Side-chain swaps in a minibinder against acyl carrier protein

The target was acyl carrier protein from Bacillota.

Target sequence: MLQGGESMDAKEIYAKLNELVAEKTGGQQVAPDTNLADLGLDSLDRADVMMRIEDEFSIQFTEEEMTGIATLSDLEKCIEKKLAD

Starting binder sequence: SLRKLVLEVVELAPKHPEAAIKVIEEILDFVLEISKDKKDILHAKILYNNAKKNPKSLDSYIDFLAKVLRIVEKHPEQEGKLFNILEEFRRENN

All structures described here, and all gains, losses and neutral results, were estimated by computation rather than measured.

The first variant combined I46R in the binder's helix 3 with D63F in helix 4, and the pair was expected to help greatly. The binder's D63 had only grazed target A47, whereas F63 packed against target A47, M66 and T67. Binder I46 had made no lasting contact, and the arginine that replaced it just reached target Q60. Binder D59 also came to rest against target T67. Exchanging a carboxylate for an aromatic ring beside a largely nonpolar patch was a plausible source of the gain, but this variant could not divide the credit between the swaps. Both were carried into the baseline, the best design so far, on which each new variant was built and against which it was judged.

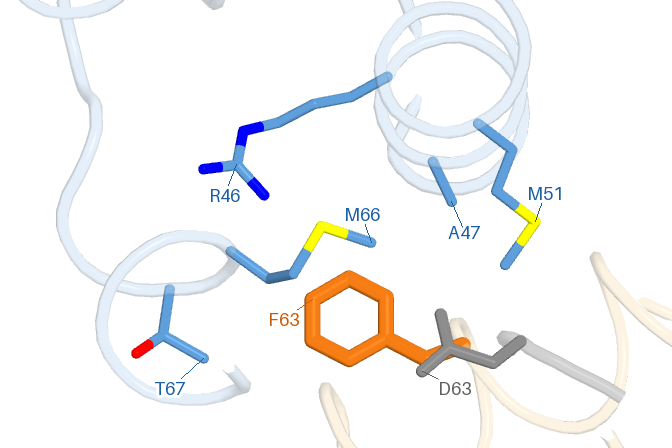
The binder swap D63F, with the old side chain in gray, the new one in orange, and target R46, A47, M51, M66 and T67 in blue. Dashes in these pictures mark polar contacts in a single prediction; some don't hold up in repeat predictions, and the text doesn't count them.

S60L, in helix 4, was expected to help. The serine had no stable partner on the target, while the leucine lay against target E63, M66 and T67. Other binder residues gained packing too: L47 against target M66, I62 against target L44, and F63 against target M50. A close approach between the positive charges of binder R70 and target R52 disappeared. Leucine probably extended the nonpolar surface next to binder F63 and let the surrounding interface settle more closely. This variant became the baseline.

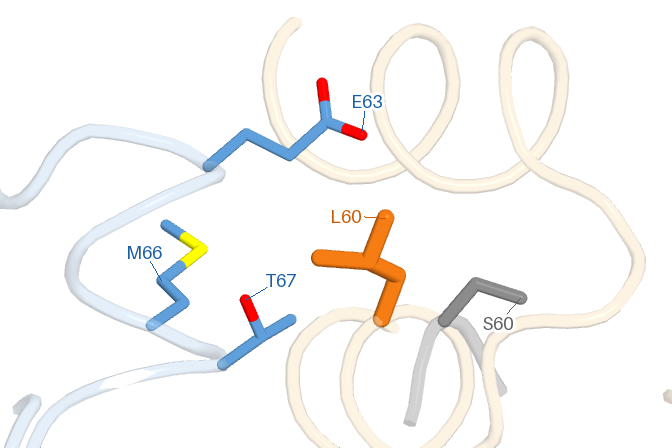
S60L on the binder, shown with target E63, M66 and T67.

Shortening a helix 4 side chain with I62V was also expected to help. Isoleucine and valine both packed against target S43 and L44, so the contacts did not explain the gain. Valine keeps the branched, nonpolar character of isoleucine with one carbon fewer, and it may simply have fitted the space more comfortably. The baseline took up V62.

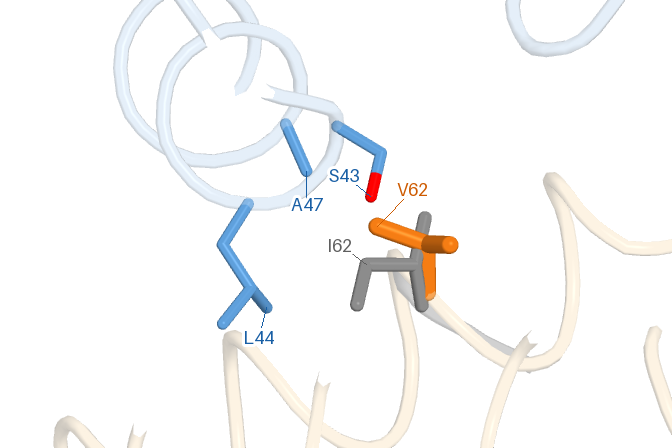
The binder's I62V swap beside target S43, L44 and A47.

The next variant made the helix 4 swap L60R, which was expected to hurt badly. In the baseline, binder L60 rested on target M66 and T67. Arginine gave up those contacts to lie against target E63 and form a salt bridge with it. An exposed ion pair often yields little net energy, because both charges are already well solvated by water, and here it apparently could not repay the lost packing. Leucine was retained.

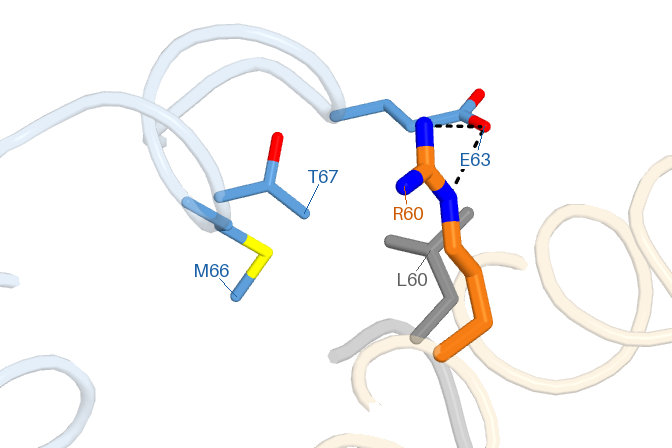
L60R on the binder, with target E63, M66 and T67 drawn.

Lysine at the same position, L60K, was expected to hurt. Like arginine, it traded target M66 and T67 for packing and a salt bridge with target E63. Binder F63 picked up target T67 but lost target M50, while binder L47 and V62 came away from target M66 and L44, respectively. The two basic residues together suggested that covering the target's M66 was worth more at this position than pairing with the neighboring acid. The baseline did not change.

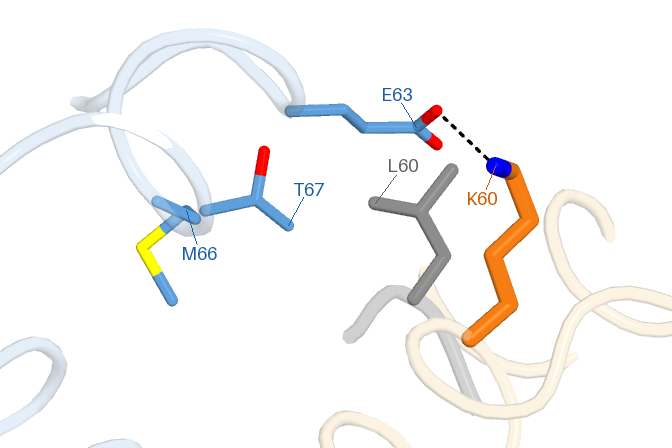
The binder swap L60K next to target E63, M66 and T67.

D59N replaced an acid in helix 4 with its amide and was expected to hurt. Either side chain packed against target T67, leaving no change in contacts to account for the result. Aspartate near the beginning of a helix can interact favorably with the helix dipole, so an effect within the binder was possible, though unproven. The aspartate stayed.

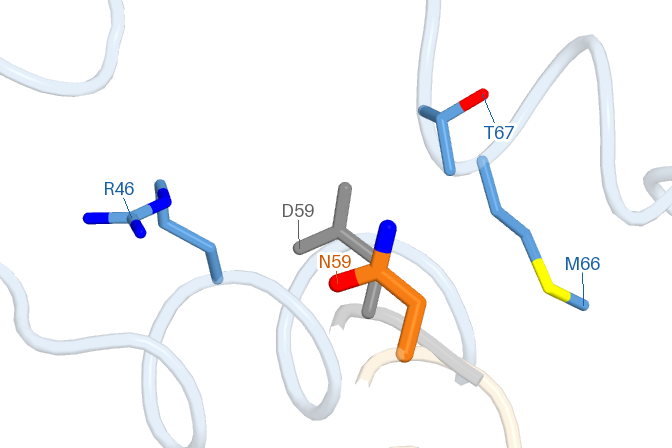
D59N on the binder, near target R46, M66 and T67.

Adding a hydroxyl to the helix 4 ring, F63Y, was expected to hurt as well. Binder F63 sat among target A47, M50, M51 and M66. Tyrosine kept the packing with target A47, M50 and M66 and made hydrogen bonds to target R46 and the backbone of target M66, but it no longer packed against target M51. A hydroxyl entering an interface must shed water and meet strict geometric demands. Those costs, perhaps with a shift of the ring, may have outweighed the new bonds, and the swap was not kept.

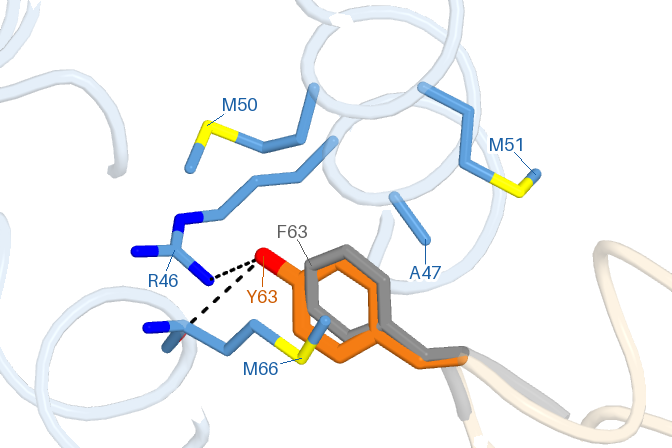
The binder's F63Y swap among target R46, A47, M50, M51 and M66.

In helix 1, R3M was expected to hurt severely. Binder R3 had formed salt bridges with target D42 and D45 while also lying against target L44. Methionine made no ionic contacts and merely brushed that leucine. Arginine seemed well matched to this site, since its charged tip could engage the clustered acids while its hydrocarbon stem covered the nonpolar residue beside them. R3 remained in the baseline.

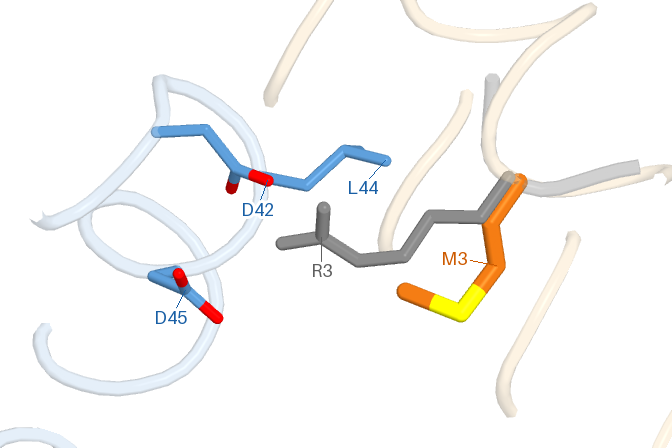
R3M on the binder, shown with target D42, L44 and D45.

The helix 4 swap D59V was expected to make little difference. Where aspartate had touched target T67, valine packed against target E63 and M66, and binder S57 gained a hydrogen bond to target E63. In exchange, packing was lost between binder L47 and target M66, binder N50 and target E63, and binder R70 and target M51. The gains and losses appeared to cancel. A negative charge was therefore not indispensable at binder position 59, but valine offered no advantage and was not adopted.

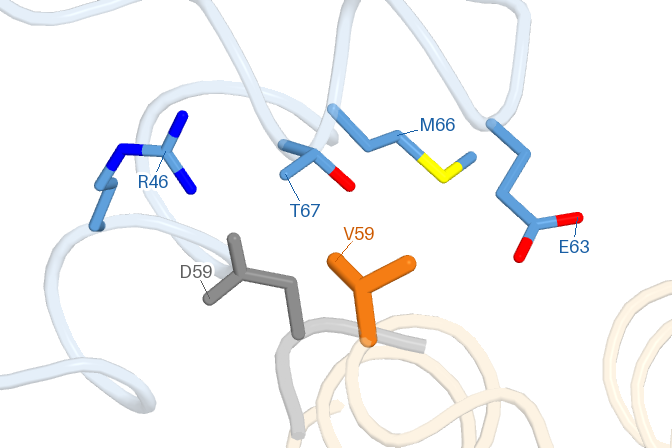
The binder swap D59V beside target R46, E63, M66 and T67.

A66V, farther along helix 4, was expected neither to help nor to hurt appreciably. The binder's alanine had made only glancing contact with target L44, A47 and M51, and valine packed against all of these as well as target D48. However, binder H43 lost its contact with target M51, and binder L69 lost its contact with target L44. The larger side chain seemed to take over surface that its neighbors had already covered. The baseline kept alanine.

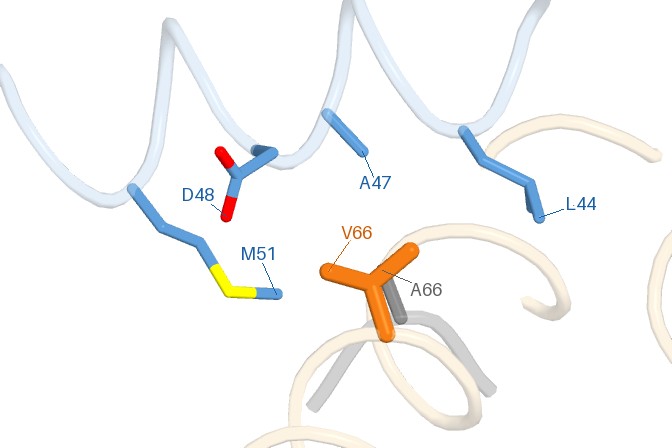
A66V on the binder, with target L44, A47, D48 and M51.

A variant carrying L47I in helix 3 was expected to hurt. Leucine had reached target M66, whereas isoleucine held no consistent contact with the target. The two are isomers, but isoleucine branches closer to the backbone and places less bulk at its far end. Shape and reach thus appeared to matter here in addition to hydrophobicity, and binder L47 was preserved.

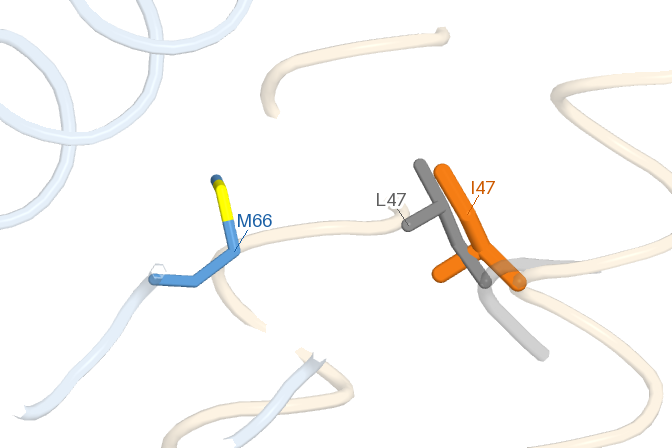
The binder's L47I swap and target M66.

Enlarging a helix 1 residue with L7F was expected to hurt. Phenylalanine packed against target D42 and L44 just as leucine had, so the contacts gave no clear reason. A rigid, flat ring may have fitted less well against the target or among the binder's own helices. The swap was discarded.

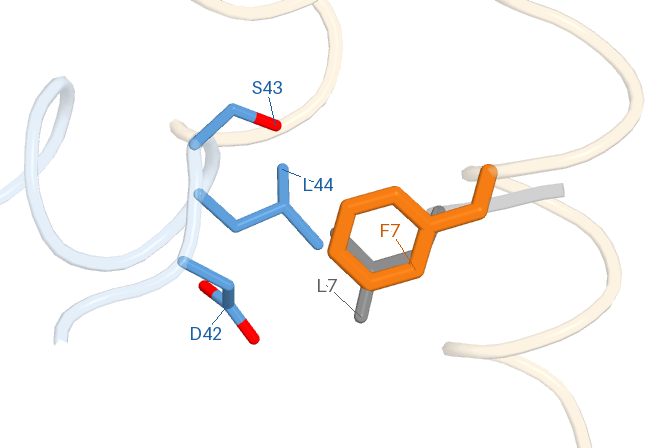
L7F on the binder, next to target D42, S43 and L44.

N50D in helix 3 and F63M in helix 4 came together in the next variant, which was expected to hurt greatly. Binder N50 had rested against target E63, and aspartate lost that contact, possibly through repulsion between the acids. At binder position 63, methionine retained target M66 but gave up the ring's packing with target A47, M50 and M51. Binder L47 also left target M66, although binder A66 gained contact with target M51. Either swap could have done harm, and since neither was tested alone, their shares remained unknown. Neither was carried forward.

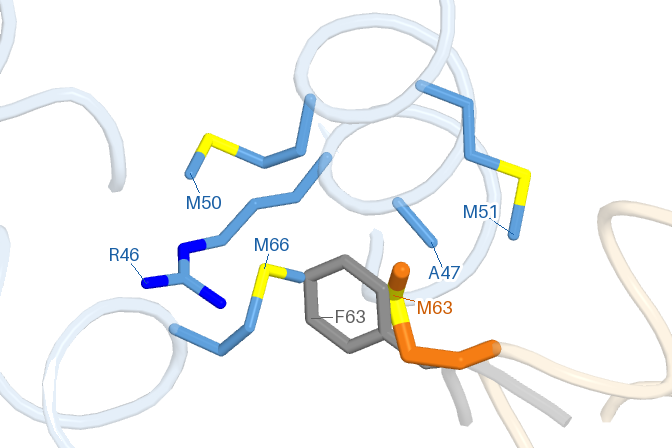
The binder swap F63M among target R46, A47, M50, M51 and M66.

L60W, in helix 4, was expected to hurt. Tryptophan lay against target E63 in place of the leucine's partners, target M66 and T67. Around it, binder L47 lost target M66, binder N50 lost target E63, and binder F63 lost target M50. The indole was probably too bulky for the space that leucine occupied. As with arginine and lysine, a poorer result accompanied the departure from target M66 and T67, and the baseline again kept L60.

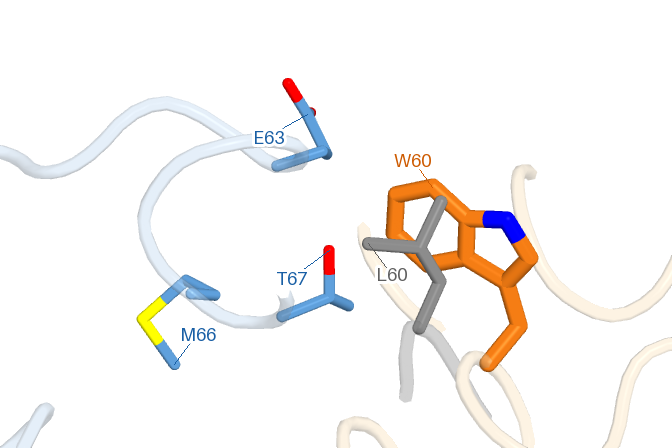
L60W on the binder, shown with target E63, M66 and T67.

With R3Q, a neutral polar residue entered helix 1, and the change was expected to hurt. Glutamine preserved the packing against target L44 but could not replace the salt bridges to target D42 and D45. The penalty was milder than for methionine, which had lost most of that packing too. This pattern suggested that both the charge and the packing of binder R3 contributed, and the arginine stayed.

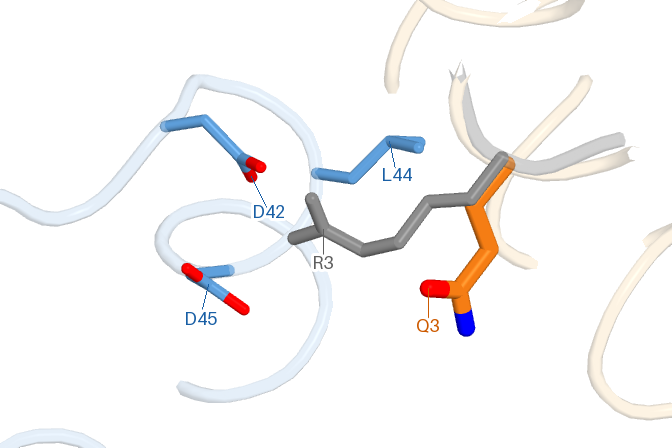
The binder's R3Q swap beside target D42, L44 and D45.

The helix 3 swap N50M was expected to help. Asparagine had packed only against target E63, while methionine kept that contact and also reached target M66. Its longer, flexible, nonpolar chain probably added to the cover that binder L47, L60 and F63 already gave the target's M66. The variant became the new baseline.

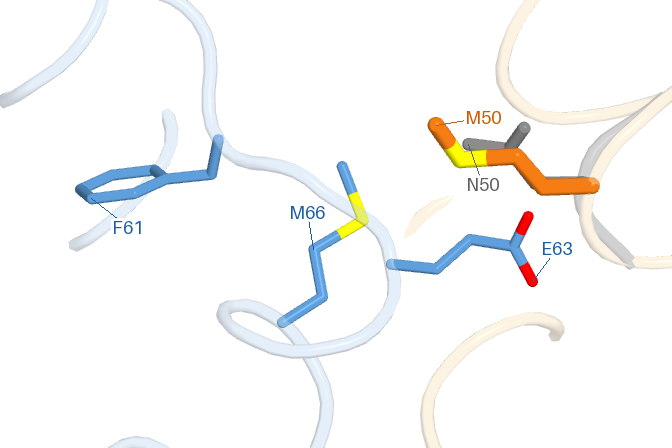
N50M on the binder, with target F61, E63 and M66.

S57G, in the loop leading into helix 4, was expected to hurt. Serine had only skimmed target T67, and glycine had no persistent contact, a small difference that explained little. Glycine allows the backbone more freedom, so it may have loosened the loop that positioned the helix. Serine was retained.

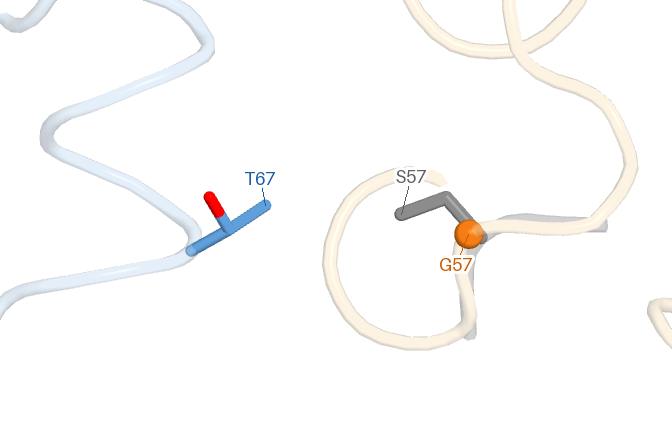
The binder swap S57G near target T67.

Pairing L7K in helix 1 with R46I, a return to the starting residue in helix 3, was expected to hurt. Lysine kept the leucine's packing against target D42 and L44 and added a salt bridge to target D42. In this baseline, binder R46 packed against target Q60 and donated a hydrogen bond to the backbone of target F61, whereas isoleucine made only faint contact with target Q60. Packing also disappeared between binder L60 and target M66, binder F63 and target M51, and binder L69 and target L44. The new salt bridge evidently did not offset these losses, though the harm could not be assigned to either swap alone. Both were dropped.

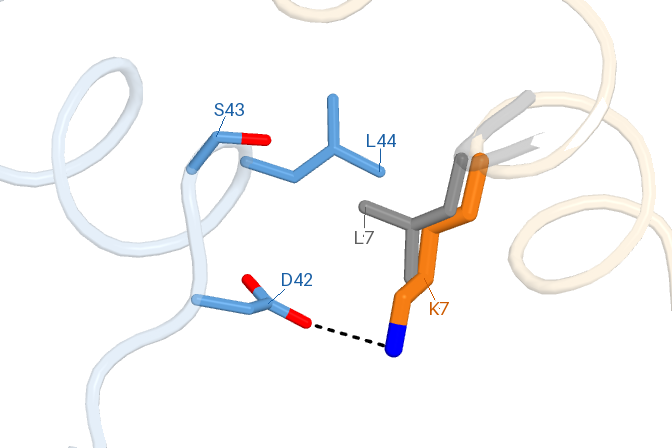
L7K on the binder, shown with target D42, S43 and L44.

The best design overall was the baseline established by N50M, carrying I46R, N50M, S60L, I62V and D63F. Together these swaps were expected to help greatly relative to the starting binder, and the interface was predicted with confidence.

Final binder sequence: SLRKLVLEVVELAPKHPEAAIKVIEEILDFVLEISKDKKDILHAKRLYNMAKKNPKSLDLYVFFLAKVLRIVEKHPEQEGKLFNILEEFRRENN

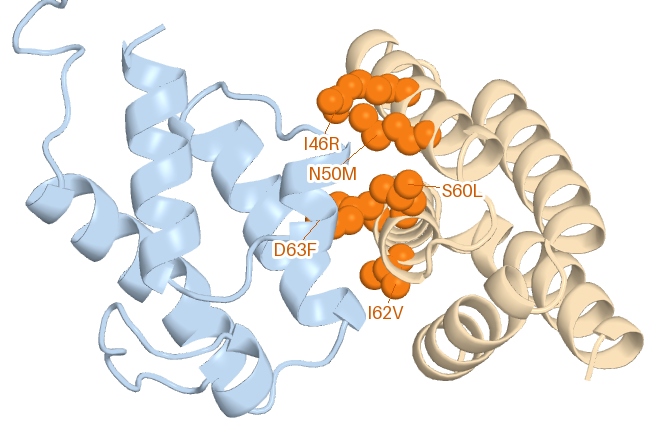
The whole final complex, with the target in pale blue, the binder in pale orange, and side chains that differ from the start as orange spheres.

The predictions favored a binder that covered the target's nonpolar patch at A47, M50, M51 and M66 with closely fitting hydrophobic side chains. Phenylalanine at binder position 63 spanned the patch, while leucines at 47 and 60 and methionine at 50 gathered around target M66. Target L44 formed a second focus, contacted by binder V6, L7, V62 and L69. There, valine was preferred to isoleucine at binder position 62, and leucine to phenylalanine at position 7.

Around this nonpolar center, the favored design met the target's acids with arginine. Binder R3 paired with target D42 and D45, and both neutral replacements were expected to hurt. Binder R70 paired with target D48 and D55, and binder R46 bonded to the backbone of target F61, although the former was never varied and the latter never varied alone.

The predictions argued against long basic or very bulky residues at binder position 60, a ring hydroxyl at 63, isoleucine at 47, asparagine at 59 and glycine at 57. Added salt bridges and hydrogen bonds did not pay when packing was lost alongside them, and new packing was roughly neutral when neighbors gave up theirs. The favored pattern was to extend the nonpolar cover around target M66 while leaving the existing packing and salt bridges in place.